A nanobody against UDP-2,3-diacetamido-2,3-dideoxy-D-glucuronate 2-epimerase

The starting design is a nanobody that sits across helices and neighbouring loops of this bacterial epimerase. All structures and binding outcomes here are computed by a model, not measured.

Target: MAAHKMHFVGNVMIDSLREHLDKARACPVMEELGLSPRQYALVTLHRPSNVDNPLLLDTILTAIGKLQEELTIVFPVHPRTEKMIAQFGFTPRLAAMKNLIRIEPLGYLSFLRLMSEAAYLLTDSGGIQEETTWLDVPCLTLRESTERPVTVTLGSNRLVPLDTGAIIEHAAMARSGLLKRKRIPPLWDGRASERIVNILLS

Starting design: EVQLVESGGGLVQTGGSLRLSCTASGSISSFNNMGWYRQVPGTQYELVAGILTSGQTLYEDSVKGRFTISRDNAKNTLYLQMNSLKPEDTGMYYCAGVLRGGNGLSWGQGTQVTVSS

Folding the sequences together gives this model.
Amino acid sequence: MAAHKMHFVGNVMIDSLREHLDKARACPVMEELGLSPRQYALVTLHRPSNVDNPLLLDTILTAIGKLQEELTIVFPVHPRTEKMIAQFGFTPRLAAMKNLIRIEPLGYLSFLRLMSEAAYLLTDSGGIQEETTWLDVPCLTLRESTERPVTVTLGSNRLVPLDTGAIIEHAAMARSGLLKRKRIPPLWDGRASERIVNILLS
Amino acid sequence: EVQLVESGGGLVQTGGSLRLSCTASGSISSFNNMGWYRQVPGTQYELVAGILTSGQTLYEDSVKGRFTISRDNAKNTLYLQMNSLKPEDTGMYYCAGVLRGGNGLSWGQGTQVTVSS
Repeated sequence: MAAHKMHFVGNVMIDSLREHLDKARACPVMEELGLSPRQYALVTLHRPSNVDNPLLLDTILTAIGKLQEELTIVFPVHPRTEKMIAQFGFTPRLAAMKNLIRIEPLGYLSFLRLMSEAAYLLTDSGGIQEETTWLDVPCLTLRESTERPVTVTLGSNRLVPLDTGAIIEHAAMARSGLLKRKRIPPLWDGRASERIVNILLS
Repeated sequence: EVQLVESGGGLVQTGGSLRLSCTASGSISSFNNMGWYRQVPGTQYELVAGILTSGQTLYEDSVKGRFTISRDNAKNTLYLQMNSLKPEDTGMYYCAGVLRGGNGLSWGQGTQVTVSS
């Protein structure tokens, strides 16, 4: 086995993303929700440190309340988050938000469709930055630095302080297009699996 | 940069009362939501009482009706009035708040409350 048999060939997660995107585009979720491309934001919240704490959850929901006045927000509500919203008495407040679409958790393809067509994503999860970078969708992450350093350097990701004003400010920048990038990381082209097979057969 | 400092803890008998105070090195008006947390030995921190910028107050079930949170920006102080204290209320009590322009919760160093039988 020669020294050149093992190479870095890219991110195989992005290979899976490319293959699933065509299937996702066939999902009816946008039509069912009455959504148009880039005319909504997608929000996910489920990290216990944020949703189990009413001071922090209120901080985030206050920002969402302002943001939904200017752009439709789609909010697939994680069961933990829904429980905490109800427990803290926030349910009537969310129900009064006319442009907040609260829905049940989505399957992967429906979520991928929504993510791919969103104006921006607001999340407390660190796990989707690679997808949003490849899709060139601004991703506002409320907590820690990304686990993918290349993503932080080259992607559309932004770490946002858990602060109502900061969330609103960064969302405005994301909606304006100021956070979009025209470049994806090298070798994140959806062909990593093909390159691995080619090297192994040589 | 802005620090929170608690006071008013101590030893009290069951059925007694304590009033905890929390001040900021600057102004507590720099904080949006504020609250009191406690750590019972061997457990995680839990919210005891919170006060939101809307004026809404929130209480953990076991203290509801016995504890009252209040905020007086003019006196630069967040309070926790603790009545009808029980041994189960023993723990370290922390003031915390969401600093405007900060990132998540800012915490004080804590004040000990010990309720003897």

Numbering is sequential along each chain, not by an antibody scheme. The target's helical Leu55 is surrounded by the binder's Asn33, Tyr37, Leu52, Val98 and Leu105. Nearby, binder Leu47 and Leu58 rest against target Pro54, while CDR3 runs along the target loop from Pro161 to Asp163. Each mutant is made from, and compared with, the incumbent, the best design so far.

What does A96W + G104F do in CDR3?

Result: It is predicted to be strongly deleterious. Ala96 only grazes target Leu55, and Gly104 makes a backbone hydrogen bond with target Leu162. The mutant has no reliable pose, perhaps because the aromatic rings find too little room.

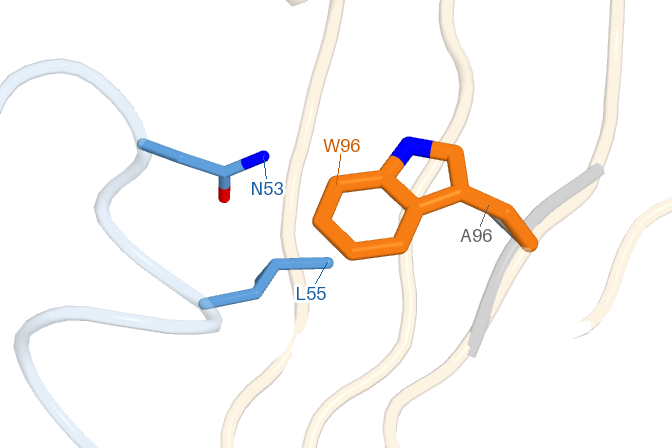
A96W, overlaid on the earlier pose near target Asn53 and Leu55, with the old side chain gray, the new one orange and target residues blue. Each close-up shows one of several predicted models, with close polar atoms joined by dashes; a bond that most other predictions lack is treated as absent in the text.

How does N33R + G50V, in CDR1 and CDR2, compare?

Result: This is a much poorer predicted binder, with no dependable placement. Asn33 normally lies against target Leu55 and hydrogen-bonds to its backbone and to target Asp58. Arginine could pair with an aspartate but may be too long here, and valine adds bulk where Gly50 skims that leucine.

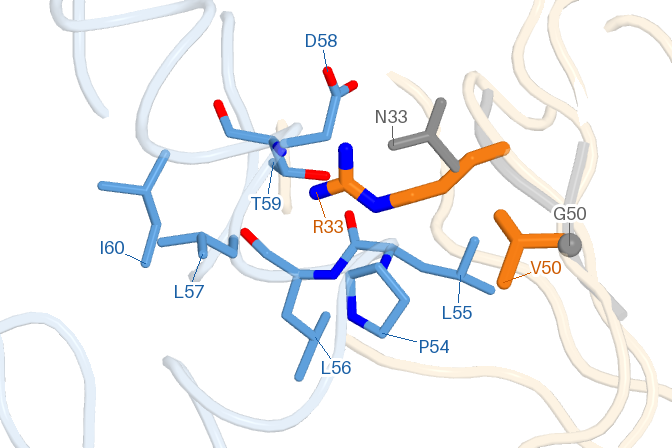
N33R + G50V, overlaid on the earlier pose near target Leu55 and Asp58.

What follows from G104A + L105Y in CDR3?

Result: The pair is predicted to be deleterious. The nanobody adopts a different pose, in which Ala104 lacks glycine's bond to target Leu162. Tyr105 lies against target Arg183, whereas Leu105 touched target Leu55 and Leu56.

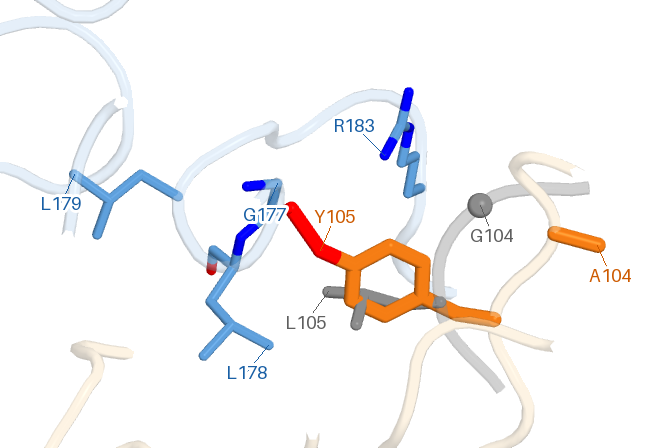
G104A + L105Y, with the old binder overlaid on the new pose near target Leu178 and Arg183.

How does G35E + G50Q, in CDR1 and CDR2, fare?

Result: Predicted binding is far poorer. Both glycines sit at the edge of target Leu55, and the model cannot place the mutant with confidence. Long polar side chains probably suit this greasy neighbour badly.

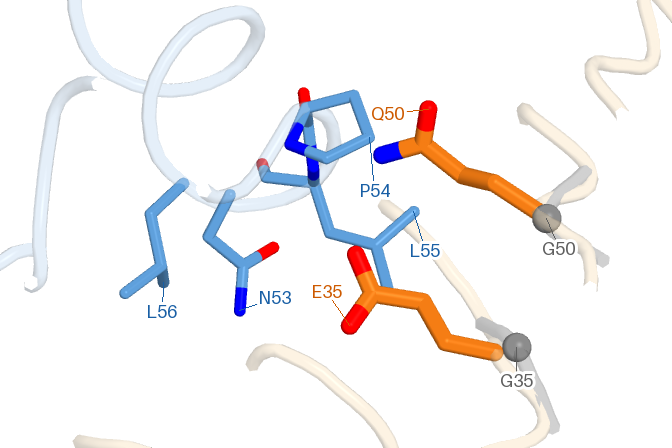
G35E + G50Q, overlaid on the earlier pose near target Pro54 and Leu55.

What is the effect of S30R + V98I, in CDR1 and CDR3?

Result: It is predicted to be beneficial, and the mutant becomes the incumbent. Position 30 makes no consistent contact before or after. Val98 rested on target Leu55, whereas the longer Ile98 meets target Leu56, and binder Asn103 gains contact with target Glu144. A better hydrophobic fit is plausible, though neither replacement is tested alone.

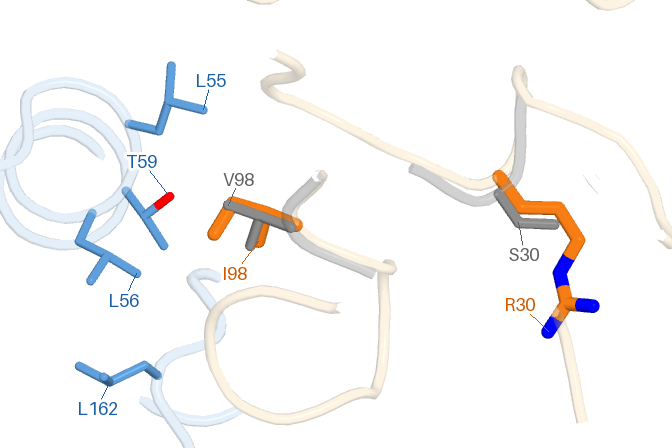
S30R + V98I, shown with target Leu55, Leu56, Thr59 and Leu162.

What does L58Y + L99I, in CDR2 and CDR3, do?

Result: This is a better predicted binder, and both replacements are carried forward. Tyr58 touches target Pro54 and Phe88, as leucine did, and position 99 still only brushes target Asp163. The unchanged contacts do not explain the gain, although an aromatic ring may fit proline and phenylalanine more snugly.

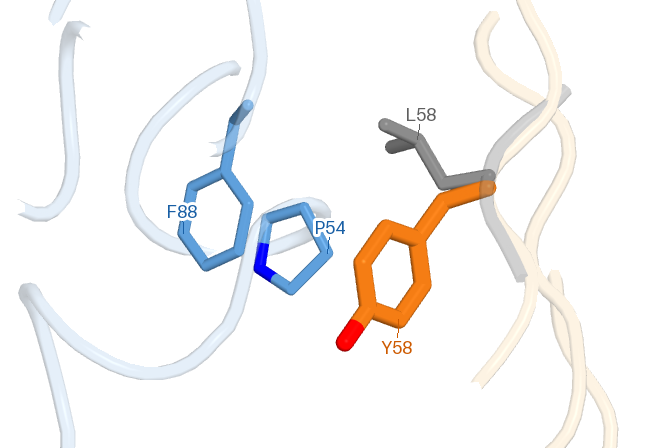
L58Y, shown with target Pro54 and Phe88.

How does L52Y + I98D, in CDR2 and CDR3, compare?

Result: The combination is predicted to be highly deleterious and yields no trustworthy pose. Leu52 nestles against target Leu55, Asp58 and Phe90, and Ile98 against target Leu56. Tyrosine may crowd the first site, while aspartate would bring a charge to the second.

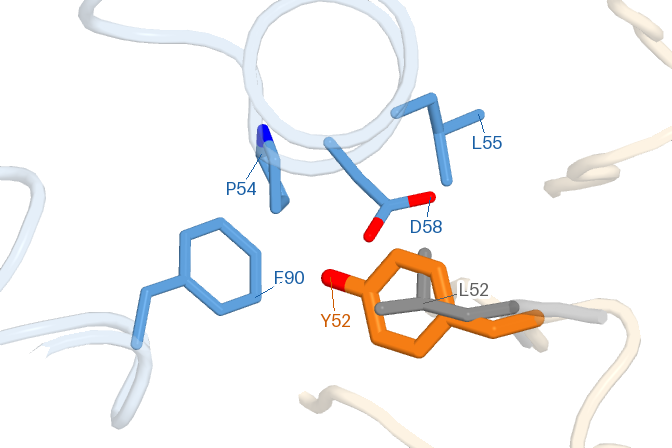
L52Y, overlaid on the earlier pose near target Leu55, Asp58 and Phe90.

What happens with L52R + N103Y, in CDR2 and CDR3?

Result: Predicted binding falls sharply, and the placement becomes uncertain. Arginine puts a charge into Leu52's largely hydrophobic niche. Tyrosine removes the small amide of Asn103, which touches target Glu144 and Pro161 and hydrogen-bonds to the backbone of target Leu162. Either could be responsible.

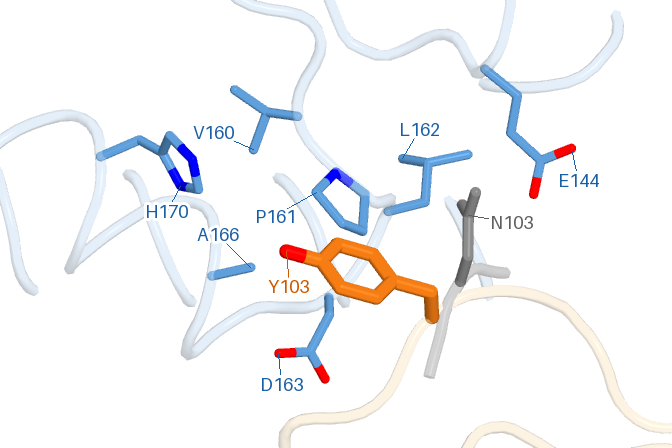
N103Y, overlaid on the earlier pose near target Glu144, Pro161 and Leu162.

How does G35L + Y58V, in CDR1 and CDR2, fare?

Result: It is a far poorer predicted binder, without a settled pose. Valine may be too short to span target Pro54 and Phe88 as Tyr58 does. Position 35, beside target Leu55, has now fared badly with both glutamate and leucine, hinting at limited space.

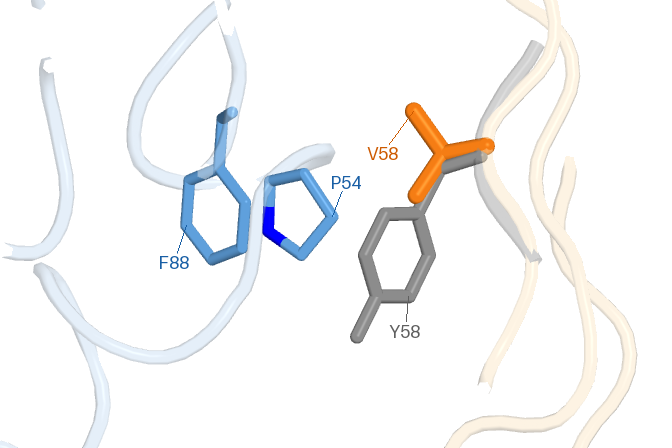
Y58V, overlaid on the earlier pose near target Pro54 and Phe88.

What comes of N33L + L105F, in CDR1 and CDR3?

Result: The model predicts a strongly deleterious effect and finds no convincing pose. Leucine is close to asparagine in size but cannot make its hydrogen bonds to target Leu55 and Asp58. Leu105 only skims target Asn53, Leu55 and Leu56 in the incumbent, though a larger ring could still crowd them.

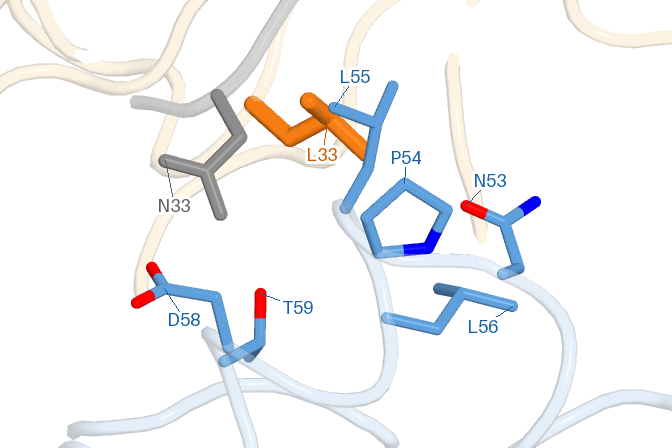
N33L, overlaid on the earlier pose near target Leu55, Asp58 and Thr59.

What does I99K + R100Q do in CDR3?

Result: It is predicted to be neutral, so the incumbent stays. Both positions barely reach target Asp163, before and after. Shifting the positive charge by one residue creates no salt bridge, suggesting that these side chains are peripheral.

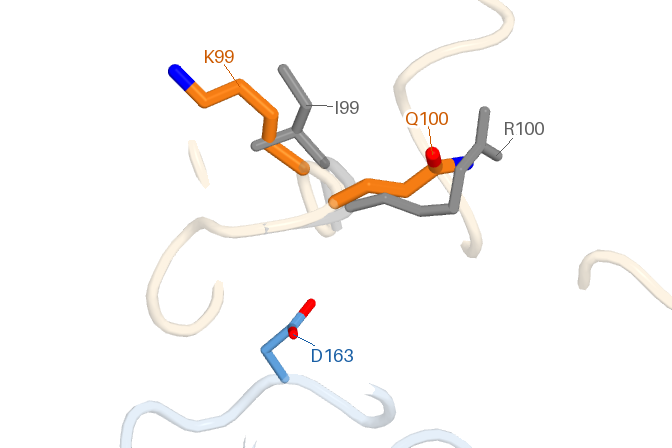
I99K + R100Q, shown with target Asp163.

How does Y58H + G104A, in CDR2 and CDR3, compare?

Result: This mutant is a much poorer predicted binder and cannot be placed reliably. Histidine offers target Pro54 and Phe88 a smaller, more polar ring than tyrosine. Alanine may restrict the backbone shape that lets Gly104 bond to target Leu162.

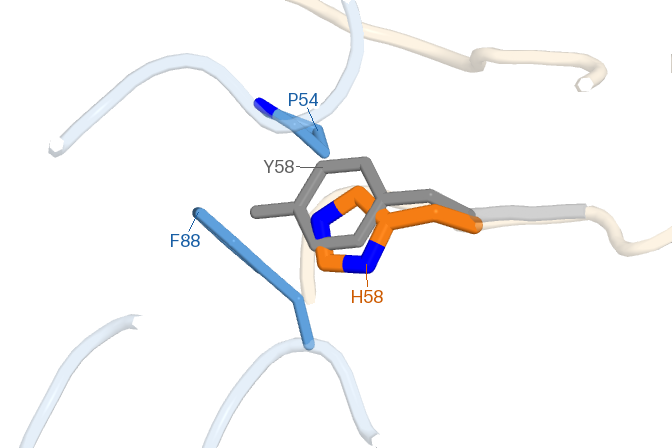
Y58H, overlaid on the earlier pose near target Pro54 and Phe88.

What is the effect of N33L + Y58L, in CDR1 and CDR2?

Result: It is predicted to be severely deleterious, with no clear pose. Leu58 sat against target Pro54 and Phe88 in earlier incumbents, so its return seems unlikely to explain the whole loss. Suspicion falls on removing Asn33's hydrogen bonds to target Leu55 and Asp58.

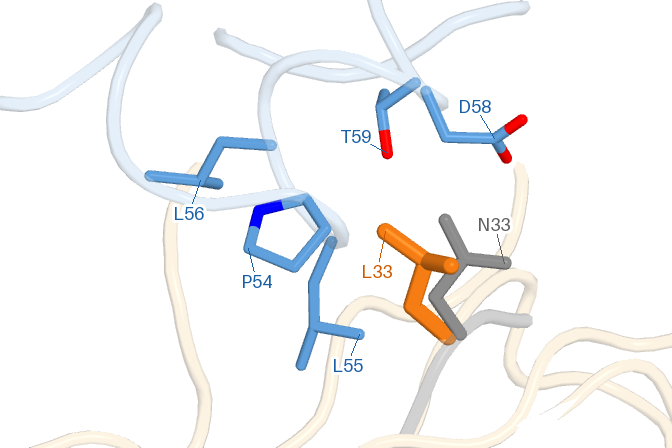
N33L, overlaid on the earlier pose near target Pro54, Leu55 and Asp58.

What follows from G101N + G104R in CDR3?

Result: Predicted binding is far poorer, and no dependable pose emerges. These glycines hydrogen-bond through their backbones, Gly101 to target Asp163 and Gly104 to target Leu162. Side chains may hinder that close approach, which would fit the losses accompanying alanine, phenylalanine and arginine at position 104.

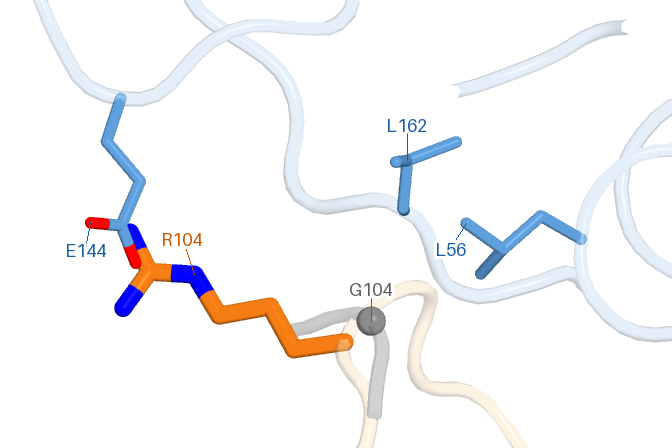
G104R, overlaid on the earlier pose near target Leu56, Glu144 and Leu162.

How does G50R + G102R, in CDR2 and CDR3, fare?

Result: The pair is predicted to be strongly deleterious, leaving the pose unresolved. Gly50 grazes target Leu55, and Gly102 skirts target Pro161 to Asp163. Valine, glutamine and arginine at position 50 all accompany large losses, so its light contact may conceal a tight space.

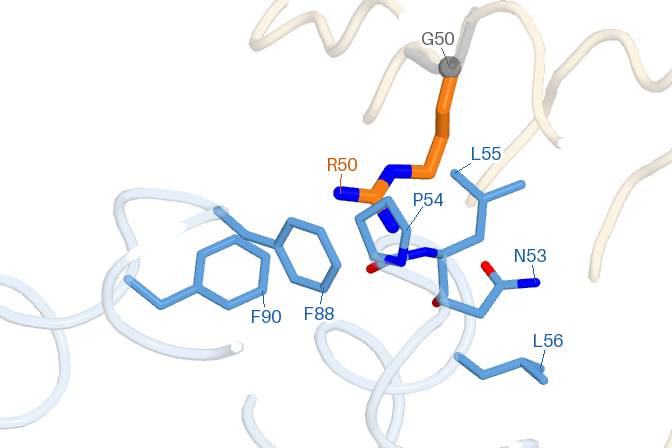
G50R, overlaid on the earlier pose near target Pro54, Leu55 and Phe88.

What does I51N + G102Q, in CDR2 and CDR3, do?

Result: It is a much poorer predicted binder. Asn51 loses isoleucine's faint contact with target Leu55, while Gln102 still brushes target Leu162 and Asp163. Binder Asn33, Tyr37 and Leu47 gain contacts with target Thr59, Asn53 and Leu55, respectively. However, binder Leu52 leaves target Leu55, Gln56 loses its bond to the backbone of target Phe88, and Tyr58 leaves target Pro54. Ile51 may help hold CDR2 in shape.

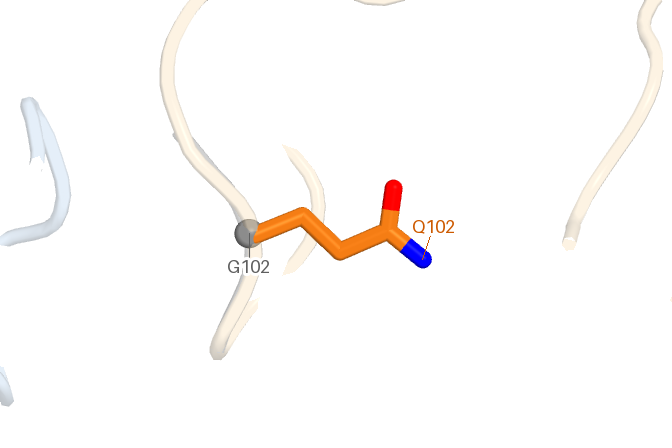
G102Q, with no target residue close enough to be drawn.

The best design overall carries S30R + L58Y + V98I + L99I. It is a far better predicted binder than the starting design, and its interface is modelled with confidence.

Final design: EVQLVESGGGLVQTGGSLRLSCTASGSISRFNNMGWYRQVPGTQYELVAGILTSGQTYYEDSVKGRFTISRDNAKNTLYLQMNSLKPEDTGMYYCAGIIRGGNGLSWGQGTQVTVSS

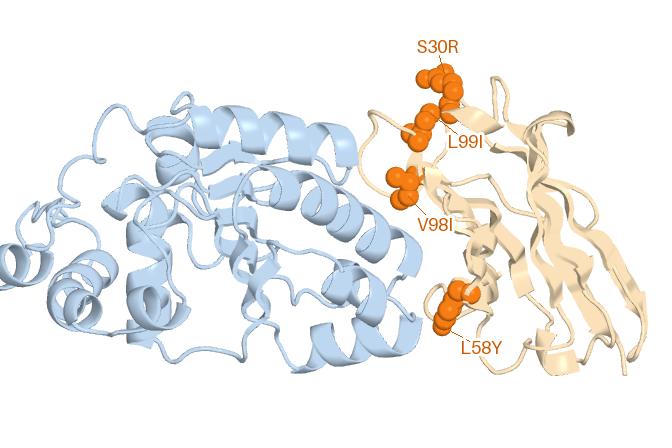
The final complex, with the target pale blue, the binder pale orange and side chains that differ from the start as orange spheres.

What does this target want from a binder? The predictions favor close hydrophobic cover over its helices: binder Leu52 against target Leu55 and Phe90, Ile98 against target Leu56, Leu47 against target Pro54, and the aromatic Tyr58 across target Pro54 and Phe88. They also favor well-placed polar groups, with binder Asn33 bonding to target Asp58 and the Leu55 backbone, Tyr37 to target Asn53, and Gln56 to the target's Phe88 backbone. Along the target loop at Leu162 and Asp163, they favor Asn103 and the backbone bonds of Gly101 and Gly104.

Because replacements came in pairs, each position's role remains an inference. The predictions argue against enlarging binder glycines 35, 50, 101, 102 and 104, adding bulk at 96 or 105, removing the amide at 33, or putting charged or polar residues at 51, 52 or 98. Binder positions 99 and 100 appear to leave the most freedom.